Interviewer: The most distinctive residue at this site is a tyrosine, set beside a glycine in a strand of our target, a bacterial DUF2188 domain-containing protein.

The target sequence is: MTQRYYTLAVREDGVWAPQYGAYSRADVHEEMLDYAERHALKDLRIIVTGDGQAAIDAAIARLNAKRGAK

The starting binder, a nanobody numbered sequentially along its chain, is: EVQLVESGGGLVQPGGSLRLSCAASGSTISLYGSAWYRQAPGKGRELVAGISSGGRIRYADSVKGRFTISRDNAKNTLYLQMNSLRPEDTAVYYCAFSSSGYLLVGLFDYWGQGTLVTVSS

This is the structural model for those sequences.
């Protein structure tokens, strides 16, 4: 059974990068709220993956390939 | 290979202060995400404070305003200044490095042996 992992992705200067990740969505959501004090919500995203660096890297790459909708 | 050695733990009264050090060898600290974790008896490890390789700092809510994480690249050392200590801060403190450079809890690659902090009257 693959354990779900939650990662806060933040877009700065047009590029998404992971900033914080945890096994608890609530913990990652709290971190996202802190980032929202200085970032627009469109530049913040919680991604859900399996628990591994490769899965997180792939998800971030997909966000960057989409040019972040706005 | 990266090796991490913590020091500075001890017994302190509530309201007291301690400074933890994590000496790194085998690589340069600035290339990693660096963090302090703690584990109280009977509980899981939790992130206390971290610095990403790019310099972004995060604290657990329970320590904000009381603890300060810093690093000294010249000494290749990570620090945690702990002020206004409470009995709830009693734990073994570990330093940990992430080769990704990001603060991904549960995915840190290198760990120290731990240093015990006891806050008690």
């Amino acid at each position: 059974m693959t354990q779900r992992y939650y990662t806060l992705a933040v877009r700065e200067d047009g590029v998404w990068a992971p900033q914080y990740g945890a096994y608890s969505r609530a913990d990652v959501h709290e971190e996202m709220l802190d980032y929202a004090e200085r970032h627009a919500l469109k530049d913040l995203r919680i991604i859900v993956t399996g628990d591994g660096q490769a899965a997180i890297d792939a998800a971030i790459a997909r966000l960057n390939a989409k040019r972040g909708a706005k | 290979e990266v090796q991490l050695v913590e020091s500075g733990g001890g017994l302190v009264q509530p309201g007291g202060s301690l400074r933890l050090s994590c000496a790194a060898s085998g690589s340069t600290i600035s290339l990693y995400g660096s963090a302090w974790y703690r584990q109280a008896p009977g509980k899981g490890r939790e992130l206390v404070a971290g610095i990403s390789s790019g310099g972004r700092i995060r604290y657990a809510d329970s320590v904000k305003g009381r603890f300060t994480i810093s690093r000294d690249n010249a000494k290749n050392t990570l620090y945690l200044q702990m002020n206004s200590l409470r009995p709830e801060d009693t734990a073994v403190y570990y330093c940990a490095f992430s080769s990704s450079g990001y603060l991904l809890v549960g995915l840190f690659d290198y760990w120290g042996q731990g240093t015990l902090v006891t806050v008690s009257s």

How does the starting design meet that tyrosine?

Designer: Every structure and binding effect here is computed, not measured. The tyrosine is the target's Y20. The binder's CDR3 loop runs alongside it, making backbone hydrogen bonds to the target's G21, while CDR2 reaches toward a nearby acidic helix. Each candidate is compared with the parent sequence, the best design up to that point.

Interviewer: Do R58S and L107W together weaken or strengthen predicted binding?

Designer: They weaken it. In CDR2, the binder's R58 hydrogen-bonds to the target's Y20 and forms a salt bridge with E31. In CDR3, L107 rests against the target's Y5 and G52. Serine lacks arginine's reach and charge, and tryptophan needs more room than leucine, but the candidate has no reliable placement to show which matters.

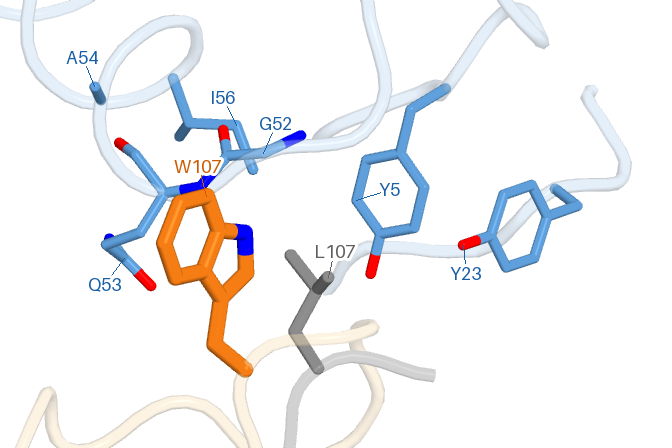
L107W laid onto the parent's pose near target Y5, G52 and I56, with the old side chain gray, the new one orange and target residues blue. Dashes in these pictures mark polar contacts in a single prediction; the discussion ignores those that don't recur across predictions.

Interviewer: Would adopting L103G, L104V and V105M in CDR3 improve our hit?

Designer: No, it's a predicted setback. The binder's L103 and V105 both pair their backbones with the target's G21, while L104 only grazes the surface. The new arrangement is uncertain, though a flexible glycine could loosen that paired stretch.

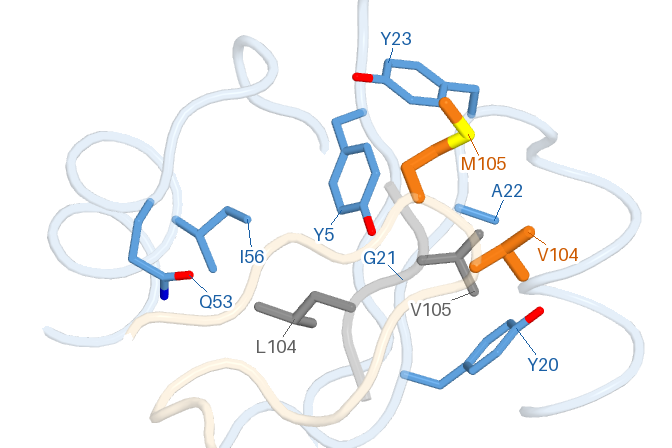
V105M and L104V beside target Y5, Y20, G21 and A22.

Interviewer: Do S100T, L103W and L104F confer better recognition of the target?

Designer: No, predicted recognition worsens. In the parent's CDR3, S100 just brushes the target's Q53, and L103 and L104 lie by the strand. Adjacent aromatic rings may crowd that stretch, but there is no dependable structure to check.

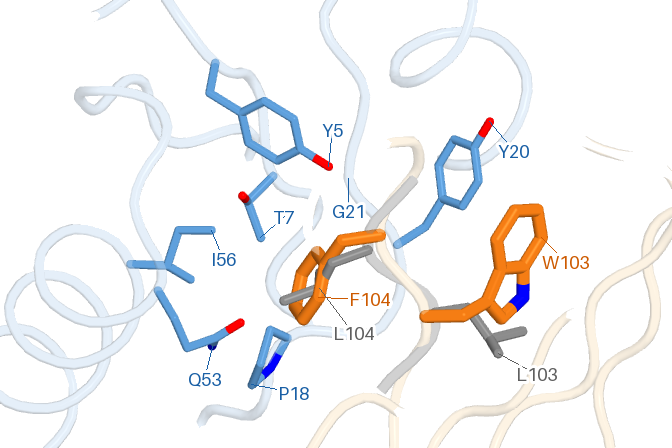
L104F and L103W near target P18, Y20, G21 and I56.

Interviewer: Sort L103M with G106P: stronger binder, weaker binder or no change?

Designer: A weaker binder, as predicted. Methionine could in principle keep L103's backbone bond to the target's G21. Proline stiffens CDR3 where G106 skims the target's Y23, and might disallow the loop's shape. The complex is unresolved, so neither swap can be singled out.

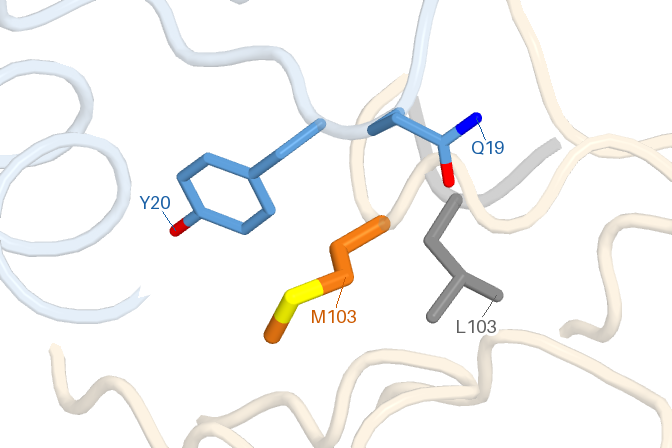
L103M beside target Q19 and Y20.

Interviewer: Does R58W with L103F weaken or strengthen binding?

Designer: It weakens predicted binding, leaving no trustworthy pose. Tryptophan cannot reproduce R58's salt bridge to the target's E31, and phenylalanine adds bulk next to the backbone pairing with G21. Either could contribute.

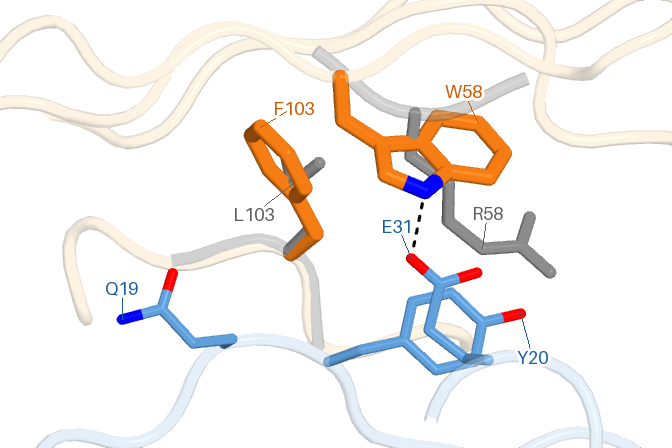
R58W and L103F near target Q19, Y20 and E31.

Interviewer: Would trading the parent sequence for V105E with L107Q improve our hit?

Designer: Yes, a large predicted improvement, and both CDR3 swaps carry forward. The binder's V105 lies against the target's Y20 and A22. E105 keeps the backbone bonds to Y5 and G21, rests on A22 and Y23, and adds a hydrogen bond to Y23's backbone. Where L107 only leans on Y5 and G52, Q107 touches G52 and I56 and hydrogen-bonds to D51 and the backbone of Q53. The binder's Y102 also gains contact with the target's A17 and Q19, and L104 with P18. The polar side chains probably satisfy groups that valine and leucine cannot, though the credit belongs to the pair.

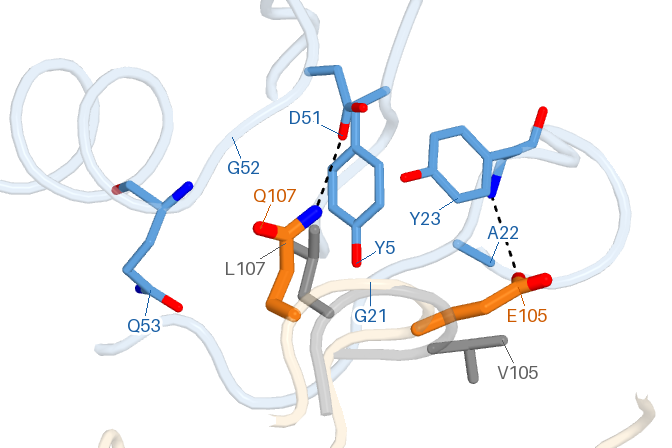
V105E and L107Q among target Y5, G21, Y23, D51 and Q53.

Interviewer: Do S34V, L103I and D109E confer better recognition?

Designer: Yes, predicted recognition improves, and this becomes the parent sequence. The binder's I103 retains leucine's backbone bond to the target's G21 and adds contact with Y20. Isoleucine branches close to the backbone, which generally suits an extended chain. The binder's Q107 gains the target's Y5, while E105 loses its hold on Y23. Positions 34 in CDR1 and 109 in CDR3 make no lasting target contact before or after, so any contribution from them is presumably indirect.

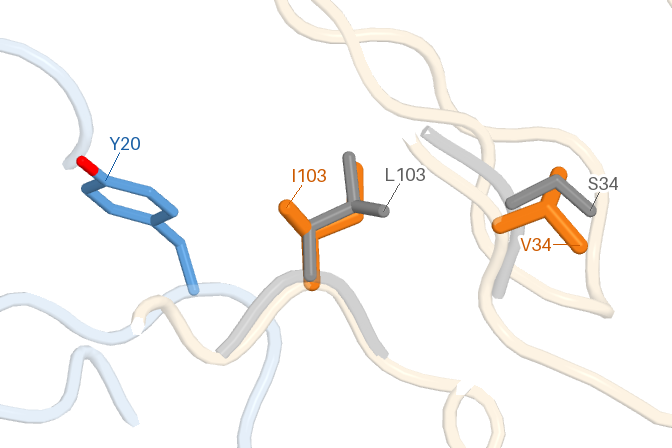
L103I and S34V, shown with target Y20.

Interviewer: Which bin takes R56Q with I103L: stronger, weaker or unchanged?

Designer: Much weaker, by prediction. In CDR2, Q56 still leans on the target's Y35, but being neutral it loses R56's salt bridge to E12. Back at leucine, position 103 keeps its bond to the target's G21 and lets go of Y20. The binder's Q107 also loses the target's Y5, while E105 regains Y23. The lost charge and looser packing may both count.

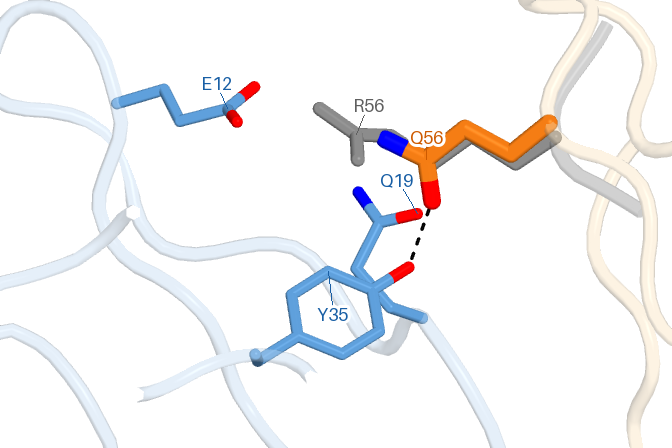
R56Q near target E12, Q19 and Y35.

Interviewer: Does R58K with L104I weaken or strengthen binding?

Designer: It greatly weakens predicted binding, and the nanobody finds no convincing position. Lysine keeps the charge, but may not bridge the target's Y20 and E31 as arginine's broad tip does. The binder's L104 now nestles against the target's Y20 and I56, where isoleucine's different branching might fit poorly.

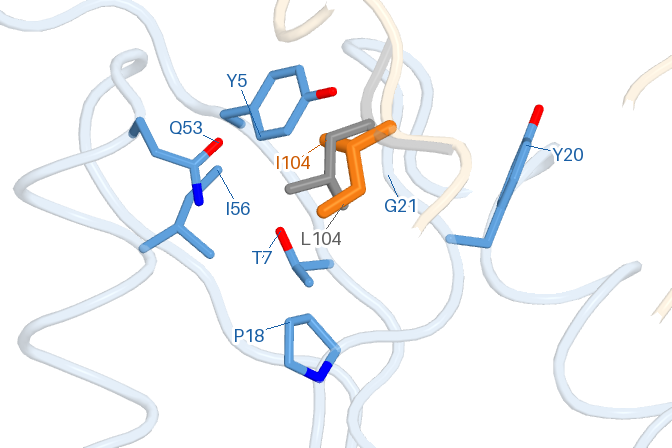
L104I among target Y5, T7, Y20 and I56.

Interviewer: Would moving to Y102R with G106N improve our hit?

Designer: No, it's a major predicted setback. The binder's Y102 lays its ring along the target's A17, P18 and Q19, an uncharged patch offering arginine no salt bridge. Asparagine adds a side chain where G106 passes close to the target's Y23. Both are plausible costs, but the new contacts can't be determined.

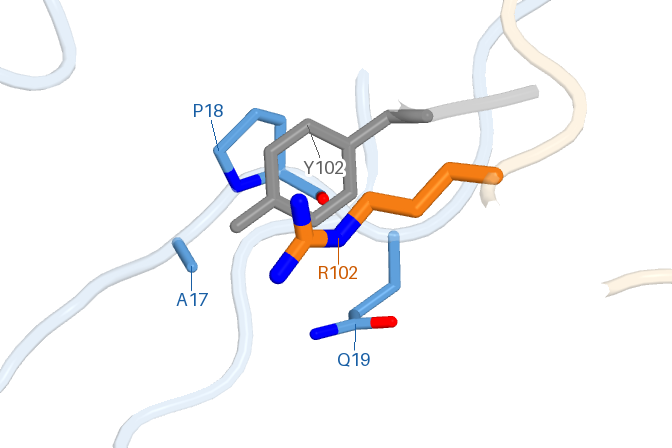
Y102R beside target A17, P18 and Q19.

Interviewer: Do Y102W and I103F confer better recognition?

Designer: No, predicted recognition worsens sharply, with no settled binding mode. Tryptophan keeps an aromatic ring for the target's P18, and phenylalanine keeps a hydrophobic group for Y20, but both are larger than what they replace. Shape may matter here as much as chemical class.

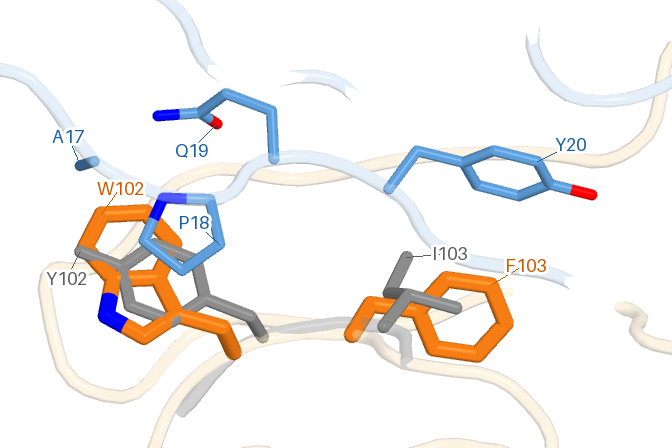
Y102W and I103F along target A17, P18, Q19 and Y20.

Interviewer: Sort R56L, I103P and L104N together: stronger, weaker or no change?

Designer: Far weaker in the prediction, and not reliably docked. Leucine cannot form R56's salt bridge to the target's E12. Proline lacks the amide hydrogen used in strand pairing, a likely problem opposite the target's G21. Asparagine puts a polar group where L104 meets the target's Y20 and I56.

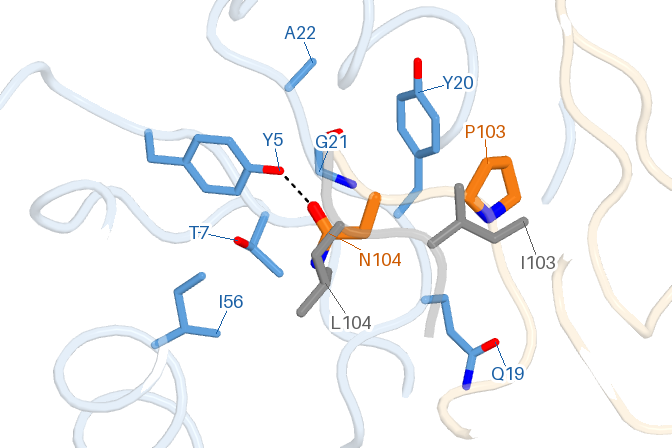
L104N and I103P near target Y20, G21 and I56.

Interviewer: Does G33A with S100K weaken or strengthen binding?

Designer: It strengthens predicted binding, so both swaps join the parent sequence. The binder's S100 hardly reaches the target's Q53, whereas K100 lies along it and forms a salt bridge with D57. A long, positive side chain seems well suited to that helix. The binder's E105 also regains contact with the target's Y23. Position 33 in CDR1 has no steady contact either way, though an indirect benefit remains possible.

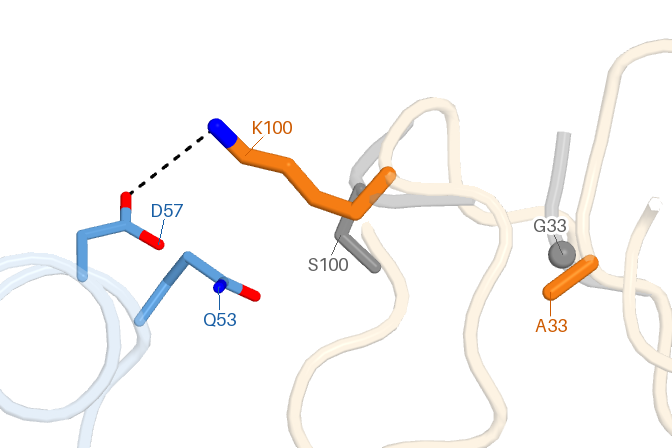
S100K and G33A, shown with target Q53 and D57.

Interviewer: Would replacing the parent sequence with R56V plus E105F improve our hit?

Designer: No, it's a steep predicted setback. In this parent, R56 forms its salt bridge with the target's E31 and hydrogen-bonds to Y35, and valine can do neither. Phenylalanine brings a rigid ring where E105 lies against the target's A22 and Y23. The modelled complex is too uncertain to apportion blame.

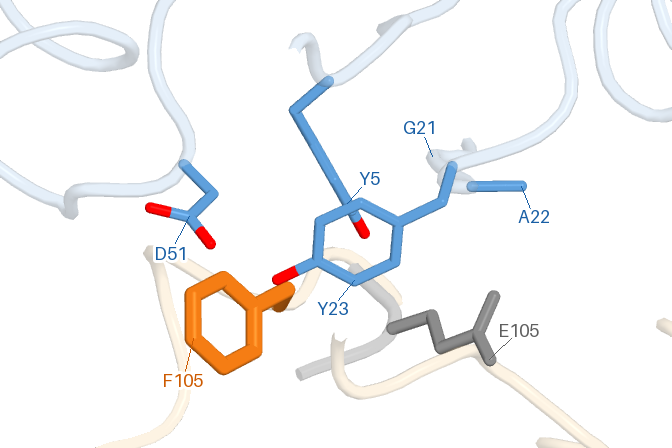
E105F near target Y5, G21, A22 and Y23.

Interviewer: Do K100R, I103A and L104R confer better recognition?

Designer: No, predicted recognition is much worse, and no clear pose emerges. Arginine preserves K100's charge for the target's D57. But alanine removes most of the side chain touching the target's Y20, and R104 brings charge into leucine's hydrophobic seat by Y20 and I56. Those look the likelier costs.

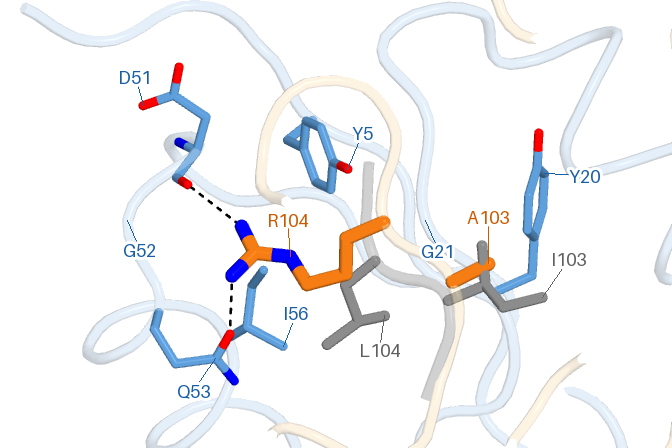
L104R and I103A near target Y5, Y20, G21 and I56.

Interviewer: Where does Y102K with I103L fall: stronger, weaker or unchanged?

Designer: It's predicted to be a far weaker binder, with its placement in doubt. Lysine offers no ring to the target's P18, and in earlier models leucine at 103 lacks isoleucine's contact with Y20. The swaps may loosen neighboring holds on the same strand.

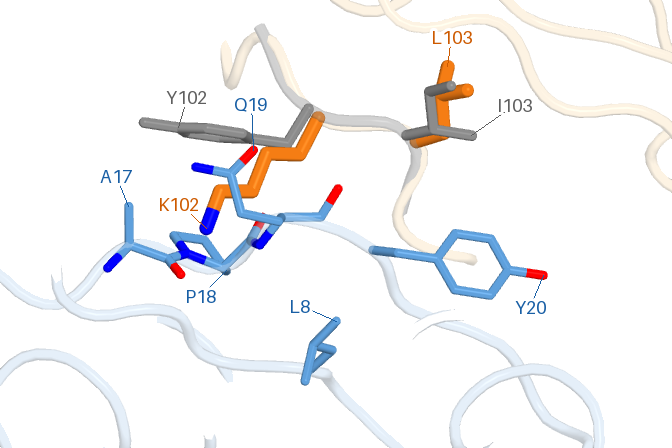
Y102K and I103L laid onto the parent's pose by target A17, P18, Q19 and Y20.

Interviewer: Does K100R with Q107G weaken or strengthen binding?

Designer: It weakens predicted binding severely, leaving no credible arrangement. Glycine discards the side chain with which Q107 touches the target's Y5, G52 and I56 and hydrogen-bonds to D51 and Q53's backbone. That seems more drastic than exchanging positive residues beside the target's D57, but K100R never appears alone, so it isn't cleared.

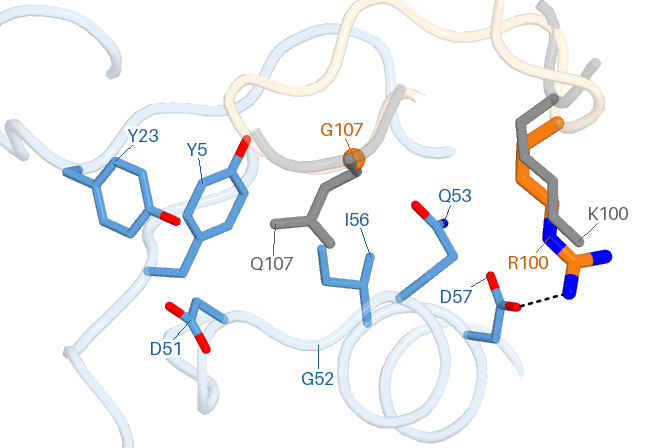
Q107G and K100R near target Y5, D51, Q53, I56 and D57.

Interviewer: Would switching to Y102E with L104I improve our hit?

Designer: No, it's a large predicted setback. Glutamate replaces the ring over the target's P18 with a negative charge, on an already acidic target. Isoleucine again reshapes the side chain facing the target's Y20 and I56. With no firm pose, both explanations remain inferences.

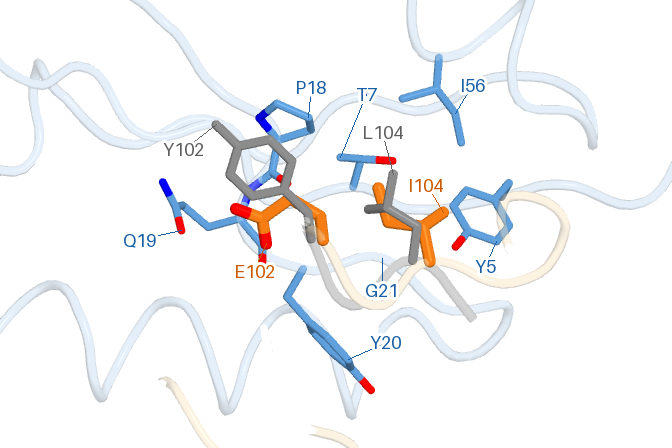
L104I and Y102E laid onto the parent's pose near target P18, Q19, Y20 and I56.

Interviewer: Which design comes out best overall?

Designer: The one carrying G33A, S34V, S100K, L103I, V105E, L107Q and D109E. It is predicted to bind far better than the start, with a confidently modelled interface.

Its sequence is: EVQLVESGGGLVQPGGSLRLSCAASGSTISLYAVAWYRQAPGKGRELVAGISSGGRIRYADSVKGRFTISRDNAKNTLYLQMNSLRPEDTAVYYCAFSSKGYILEGQFEYWGQGTLVTVSS

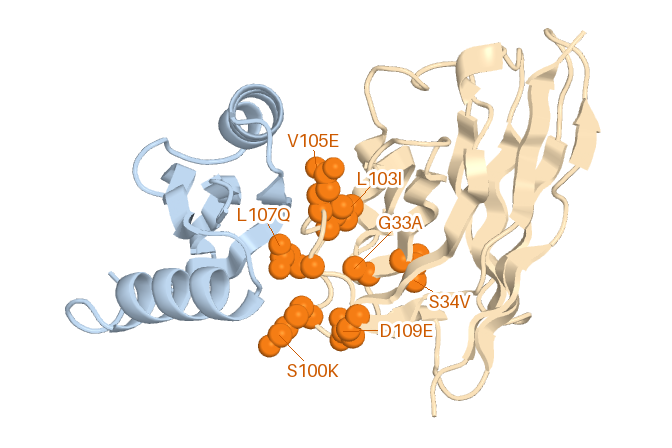
The whole final complex, with the target pale blue, the binder pale orange and side chains that differ from the start as orange spheres.

Interviewer: So what does this target want from a binder?

Designer: The predictions favor a CDR3 that pairs its backbone with the target's G21 through binder positions 103 and 105. Around that pairing, they favor tyrosine at 102 over the target's P18, isoleucine at 103 against Y20, and leucine at 104 against Y20 and I56. Polar residues suit the next stretch: glutamate at 105 by the target's A22 and Y23, and glutamine at 107 for D51 and Q53's backbone.

Positive side chains suit the acidic helices, with the binder's K100 reaching the target's D57, and R56 and R58 meeting E31 while hydrogen-bonding to Y35 and Y20 respectively. The binder's framework D61 remains close to the target's like-charged D27 and E30, and no candidate changes it.

Since swaps always come in groups, the warnings apply to combinations. The predictions disfavor those that replace either CDR2 arginine, alter Y102 or L104, strip away Q107's side chain, or bring extra aromatic bulk or proline into the stretch of CDR3 that follows the target's strand.